The target was Auxin-binding protein 1 from Arabidopsis thaliana.

Target sequence: APCPINGLPIVRNISDLPQDNYGRPGLSHMTVAGSVLHGMKEVEIWLQTFAPGSETPIHRHSCEEVFVVLKGSGTLYLAETHGNFPGKPIEFPIFANSTIHIPINDAHQVKNTGHEDLQVLVIISRPPIKIFIYEDWFMPHTAARLKFPYYWDEQCIQESQKDEL

Starting nanobody (VHH), numbered sequentially along the chain: EVQLVESGGGVVQPGRSLRLSCAASGFTVSSKSMHWVRQAPGKGLEWIGNIFSNGVTYYNPSLKSLVTISRDDSTNTLYLQMNSLRAEDTAIYYCAKERYSFGFFKFDEEDFYWGKGTLVTVSS

Computed backbone of the complex, before any changes:
Amino acid sequence: APCPINGLPIVRNISDLPQDNYGRPGLSHMTVAGSVLHGMKEVEIWLQTFAPGSETPIHRHSCEEVFVVLKGSGTLYLAETHGNFPGKPIEFPIFANSTIHIPINDAHQVKNTGHEDLQVLVIISRPPIKIFIYEDWFMPHTAARLKFPYYWDEQCIQESQKDEL
Amino acid sequence: EVQLVESGGGVVQPGRSLRLSCAASGFTVSSKSMHWVRQAPGKGLEWIGNIFSNGVTYYNPSLKSLVTISRDDSTNTLYLQMNSLRAEDTAIYYCAKERYSFGFFKFDEEDFYWGKGTLVTVSS
């Protein structure tokens, strides 16, 4: 996959951005503004499209996350972080123009429970991301799998003259 | 505890069809995305396709015309139908269950529960 760190224009057409779905169907991901690809220091922005039936992991992270539904509909599953595991989630229907703020460290999952593509614009603070992922809502927090540092575009991490000052 | 047992492998002549089964226990086969993956001798893992909980299937583009994934919820069984088999289809075939309802990470064997595999040998 192309990793065009240098020479990228400041103004970019979203339709020209490379897609990176890790070879997995059902998800289309574009790094709109990334720490690896574009040198972002404080935030990352992603555009993600979920085919019907596809879903995120059940996960939590200590960074702020906002996402906006651009197209389609689906379900947000959210559990407050209490006790030893997330517990039964609350379900929120989401649809075009829904704006979602995920409370820090609350376990959540987005699923395309609709019949059309679900497209979301995602804003994540403070890369690199520290993510805990769960097999199910009743998995103990201590058993959740930690991913840190997490970059969507980690295959593009490379040394540069700036890193060697 | 999650268990996956593949069956239906064996020696088959080129051009023939074969249906593999994956008996699942410890979970409902429709509750998570299920995958078929194969590994030819001396090669890495090759993803064949998946079936999402809602029944929608996706396939490796290079194999799309040759394979069909289905499941039977009443027997908790996942199937792989393979047609027009060729010598290069010789491989160990695995069914796999996602642990984390994927999408955020590049492929990692640790993100799945795996069966023991069933060997398919295509030879005259």

None of these binders was made or assayed; the structures and the effects on binding are all predictions.

## Step 1: Y58H

Y58H, in CDR2, left predicted binding essentially unchanged. The tyrosine had rested against the target's A51, while the histidine lay against its P25. A smaller, more polar ring seemed an adequate substitute here but offered no advantage, so the starting design remained the template.

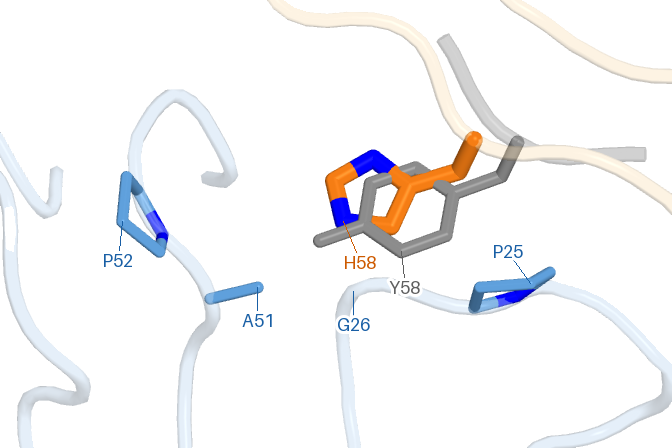
Y58H, with the old side chain in gray, the new one in orange, and target residues P25, G26, A51 and P52 in blue. Only one of the repeated predictions is pictured each time, with dashes for its possible hydrogen bonds; only those that persist from model to model count as bonds in the text.

## Step 2: E110W

With E110W in CDR3, predicted binding stayed about the same. The glutamate's salt bridge to target R145 disappeared, as did the one from binder D108, and the tryptophan found no stable partner. These charge pairs appeared dispensable, though new contacts from nearby binder phenylalanines may have compensated. The mutation was not kept.

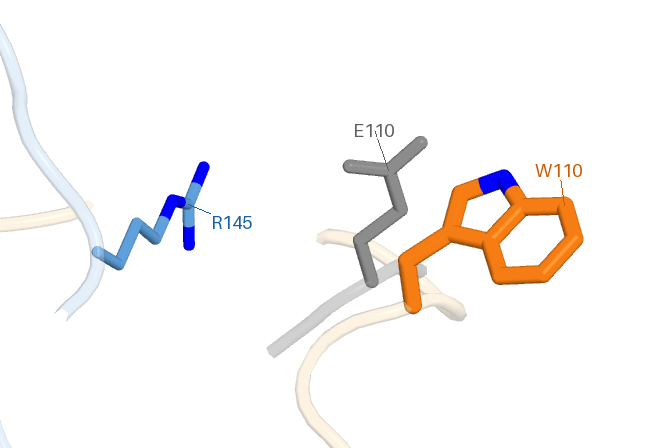
E110W beside target residue R145.

## Step 3: F52T+Y58I+F104N

F52T+Y58I+F104N greatly reduced predicted binding and was discarded. In the template, CDR2 residues F52 and Y58 had covered target G53, S54 and A51, while F104 in CDR3 sat among target T56, P57, H59 and W152. The mutant could not be placed reliably on the target. Removing three rings probably cost too much packing surface, but no single mutation could be blamed.

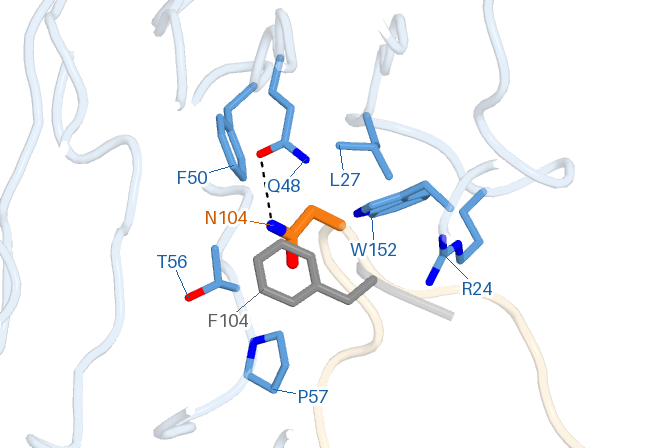
F104N among target residues including L27, T56, P57 and W152.

## Step 4: N54T

N54T, in CDR2, slightly improved predicted binding. The asparagine had only grazed target P52 and G53, whereas the threonine settled against G53. Its binder neighbors also engaged: S53 hydrogen-bonded to target E55, and V56 met target P52 and G53. A compact, branched side chain may fit better against the exposed backbone of a glycine. This design became the template.

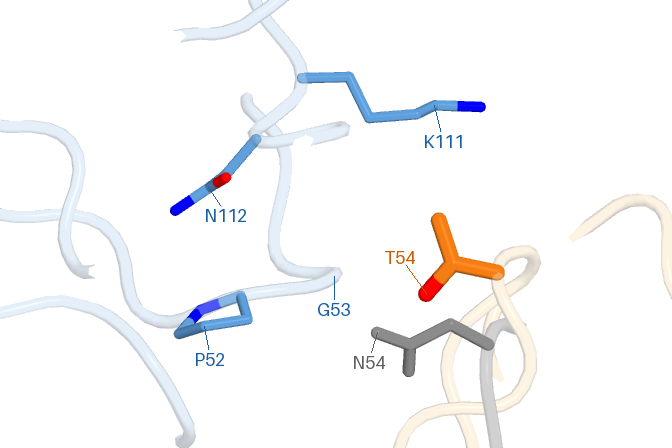
N54T with target residues P52, G53, K111 and N112.

## Step 5: S31N+K32H+F52Y

After S31N+K32H+F52Y, predicted binding was probably reduced. In CDR1, position 31 had no lasting contact either way, and H32 lost the lysine's hydrogen bond to the backbone of target E135. In CDR2, Y52 gained one to the backbone of target P25, although binder N50 lost contact with that proline. The separate effects could not be untangled, and the template was retained.

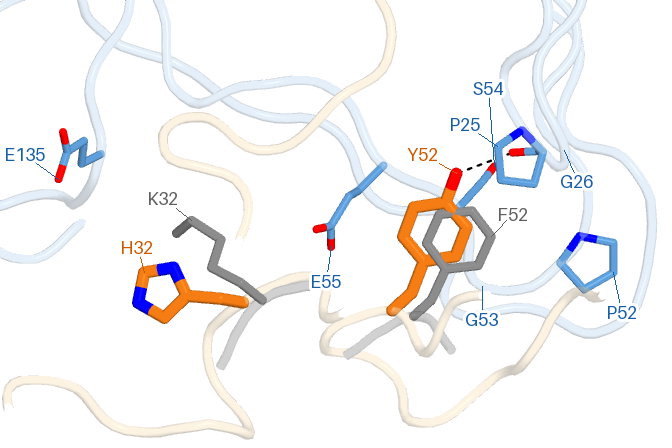
F52Y and K32H with target residues including P25, S54, E55 and E135.

## Step 6: F52K

F52K probably reduced predicted binding and was dropped. The phenylalanine had spanned target P25, G53 and S54, but the lysine reached only G53, and binder N50, S53 and V56 lost contacts as well. A flexible, charged chain seemed a poor replacement for a flat ring lying across two target loops.

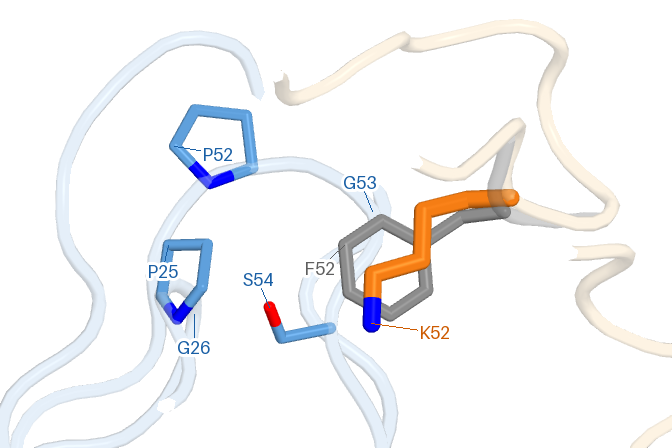
F52K near target residues P25, G53 and S54.

## Step 7: K32Y+F52Y+Y100F

K32Y+F52Y+Y100F improved predicted binding, and all three mutations entered the template. Y32 only brushed target E135 and D136, giving up the lysine's hydrogen bond. Y52 lay across target P25, S54 and E55 and hydrogen-bonded to the P25 backbone. In CDR3, F100 kept the tyrosine's contacts with target I133, E135 and R145, and exchanged Y134 for M139.

Salt bridges also formed from binder K97 to target E135 and from binder E98 to target R24. This step alone could not show which mutation mattered.

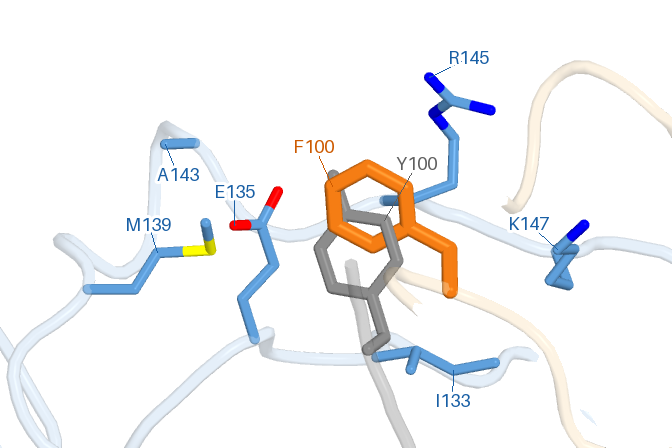
Y100F, with the old binder overlaid on the new pose, near target I133, E135, M139 and R145.

## Step 8: S101M

S101M, in CDR3, brought an improvement in predicted binding and was carried forward. Both residues hydrogen-bonded to target R24 through their backbone, but methionine also lay against the arginine, and binder F102 gained contact with target Y150. Arginine offers a long stem and a flat face for packing, which a flexible nonpolar side chain can plausibly use better than serine.

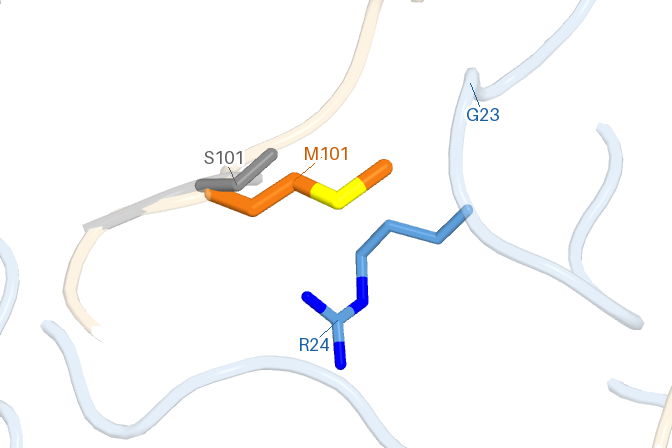
S101M next to target residues G23 and R24.

## Step 9: F100Y

The reversion F100Y made no appreciable difference to predicted binding. Tyrosine added hydrogen bonds to target E135 and, through its backbone, K147, but left target M139. Binder Y32 and M101 also lost contacts with target D136 and R24, respectively. The even result suggested that Y100F had contributed little in step 7. The template kept F100.

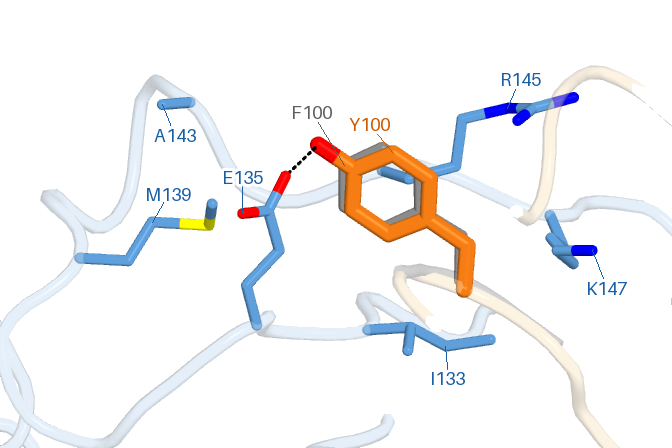
F100Y with target residues including I133, E135, M139 and K147.

## Step 10: D111E

With D111E in CDR3, predicted binding was effectively unchanged. The aspartate had formed a salt bridge with target K147, which the longer glutamate hardly touched, while binder E110 made more contact with target R145. The bridge was apparently either minor or compensated for, and D111 stayed.

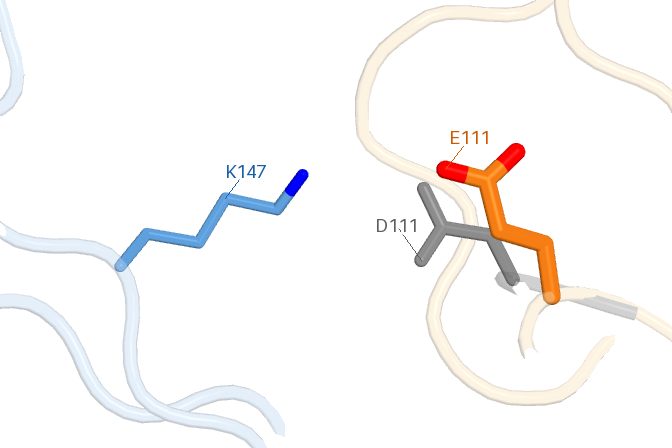
D111E beside target residue K147.

## Step 11: Y52F

Y52F reduced predicted binding. The phenylalanine still covered target P25, S54 and E55, but without a hydroxyl it could not hydrogen-bond to the P25 backbone. Since the packing survived, that bond was the likeliest source of tyrosine's advantage, implying that F52Y had contributed to the gain in step 7. The template retained Y52.

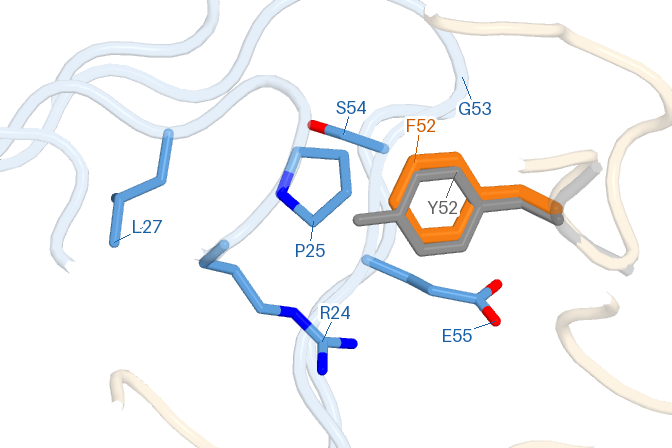
Y52F among target residues including P25, G53, S54 and E55.

## Step 12: Y52H

Y52H caused a large reduction in predicted binding and was rejected. No dependable model of the complex emerged, so the new contacts were unknown. Histidine is shorter and more polar than tyrosine, and may have managed neither the packing across target P25, S54 and E55 nor the reach to the P25 backbone.

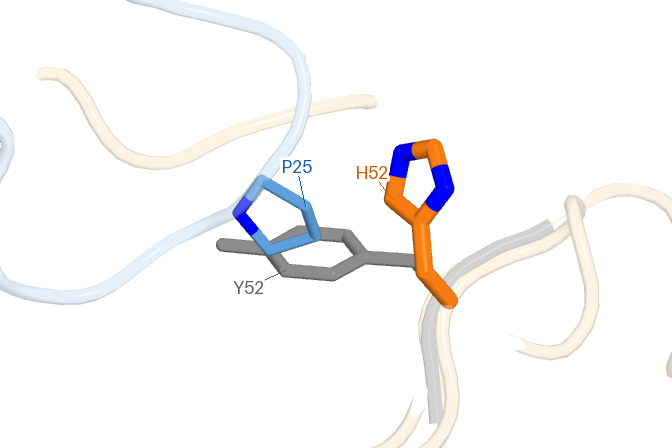
Y52H and target residue P25, with the old binder superimposed on the new pose.

## Step 13: Y58L

With Y58L, predicted binding was sharply reduced, so Y58 stayed. In this template the tyrosine contacted target P25, G26, A51 and S54 and hydrogen-bonded to the backbone of target P52. The leucine variant had no trustworthy docked position. Histidine had been tolerated in step 1, albeit in an earlier template, which suggested that a flat ring with a polar group mattered more than hydrophobicity alone.

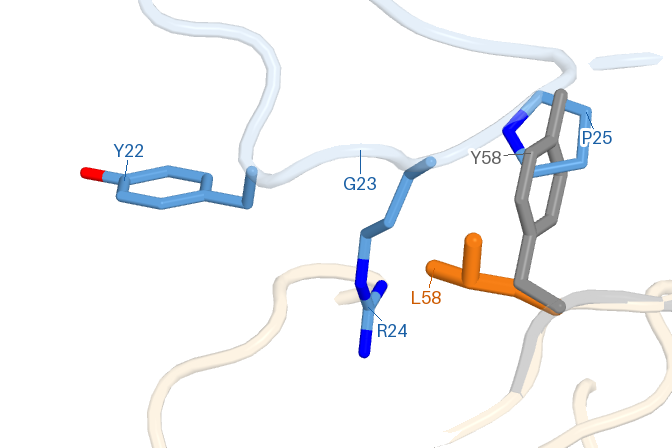
Y58L with target residues Y22, G23, R24 and P25, the old binder overlaid on the new pose.

## Step 14: E110D

E110D left predicted binding much as it was and was not adopted. The shorter aspartate kept the charge but scarcely reached target R145, so the salt bridge was lost. As in step 2, this pairing seemed to contribute little.

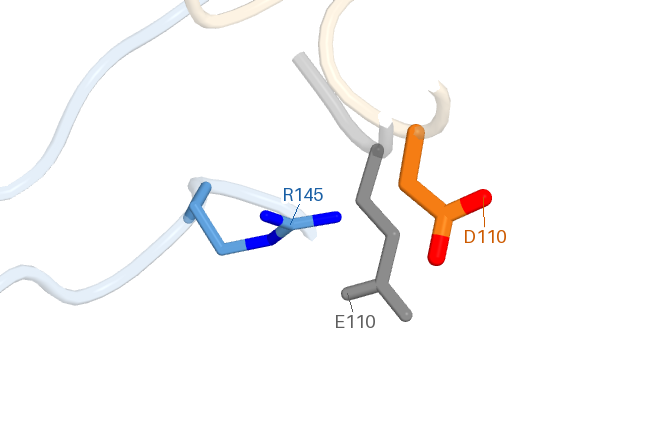
E110D near target residue R145.

## Step 15: F102Y

For F102Y, in CDR3, predicted binding was about unchanged. Either ring nestled among target P57, H59, I131, I133, Y150 and W152, a largely hydrophobic and aromatic patch that binder F104 and F105 had mostly covered in the starting design. The patch apparently had room for a hydroxyl without rewarding it, and the template kept F102.

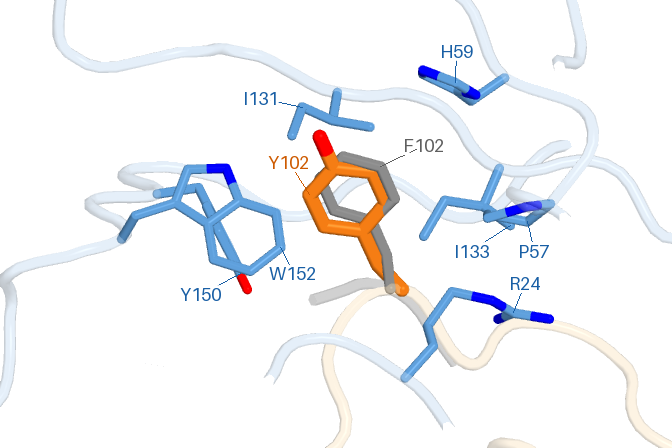
F102Y with target residues including P57, H59, I131, I133, Y150 and W152.

## Step 16: Y32H

Y32H had no clear effect on predicted binding. In the template, Y32 leaned on target D136 and hydrogen-bonded to it, whereas histidine only skimmed target E135. This CDR1 contact therefore looked nonessential, although new bonds from binder Y58 and G103 may have offset its loss. Y32 was retained.

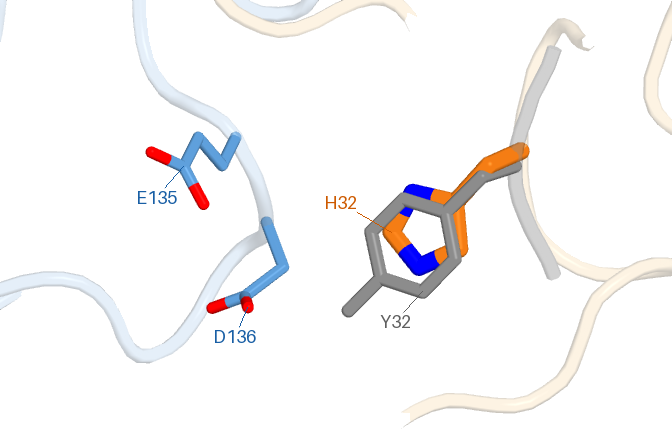
Y32H beside target residues E135 and D136.

## Step 17: F100W

After F100W, predicted binding remained level. Tryptophan held the contacts with target I133, E135 and R145 but not M139, and binder F102 lost touch with target W152. With phenylalanine, tyrosine and tryptophan performing alike, this site seemed to accept aromatic rings of different sizes. The template was not altered.

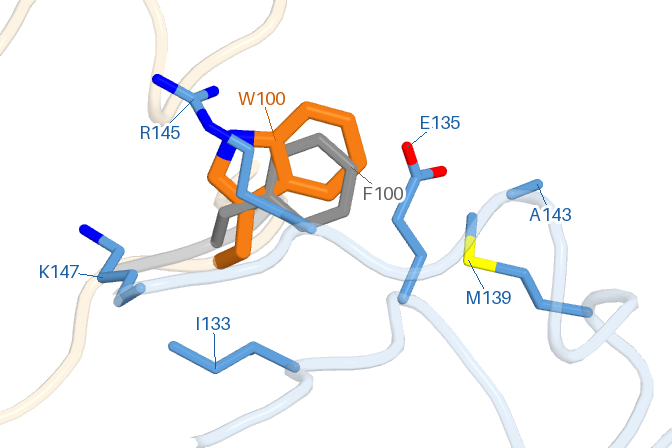
F100W near target residues I133, E135, M139 and R145.

## Step 18: E110F

E110F left predicted binding practically unchanged and was not kept. A hydrogen bond from the binder's backbone replaced the salt bridge to target R145. Such a bond needs no particular side chain, consistent with the tolerance of both acids and aromatics at this position.

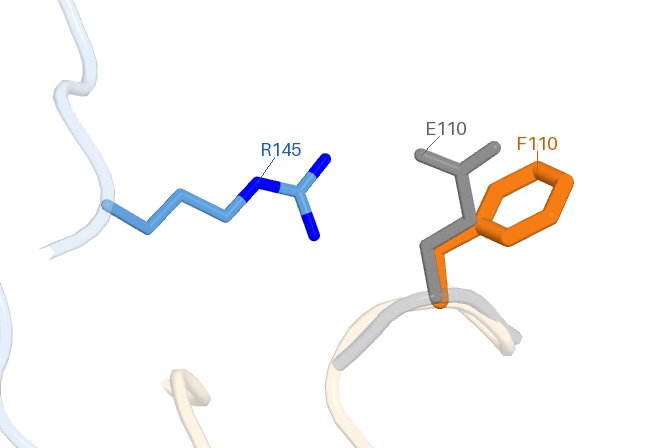
E110F next to target residue R145.

## The final design

The best design came from step 8 and carried K32Y+F52Y+N54T+Y100F+S101M. Its predicted binding was greatly improved over the start, and its interface was modelled with confidence.

Final sequence: EVQLVESGGGVVQPGRSLRLSCAASGFTVSSYSMHWVRQAPGKGLEWIGNIYSTGVTYYNPSLKSLVTISRDDSTNTLYLQMNSLRAEDTAIYYCAKERFMFGFFKFDEEDFYWGKGTLVTVSS

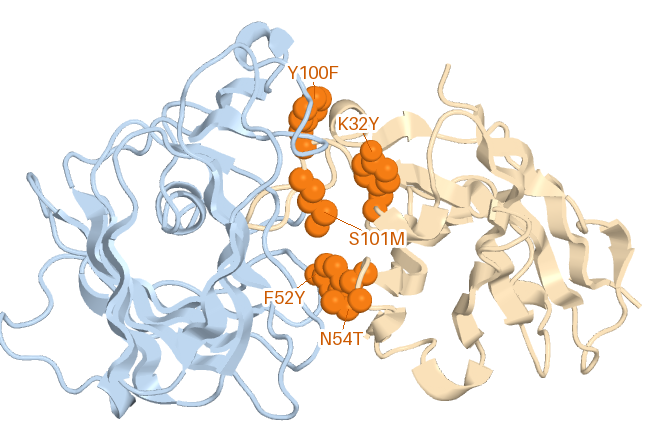
The whole final complex, with the target in pale blue, the binder in pale orange, and side chains that differ from the start as orange spheres.

## What this target wants from a binder

The predictions favored two aromatic CDR2 residues against the target loops around P25 and A51 to E55. Binder position 52 did best with tyrosine, which combined ring packing with a hydrogen bond to the target backbone, and Y58 made the same kinds of contact. Threonine at 54 added a slight benefit.

In CDR3, the models favored methionine over serine at 101, against target R24. Aromatic residues at 100 and 102 covered the target surfaces around I133 and around P57, Y150 and W152. The rings tried at each were interchangeable, though nonaromatic residues were never examined. Binder positions 32, 110 and 111 tolerated the loss of their side-chain hydrogen bonds or salt bridges.

The predictions argued against histidine and probably lysine at 52, against removing the Y52 hydroxyl, against leucine at 58, and against stripping the rings from 52, 58 and 104 together.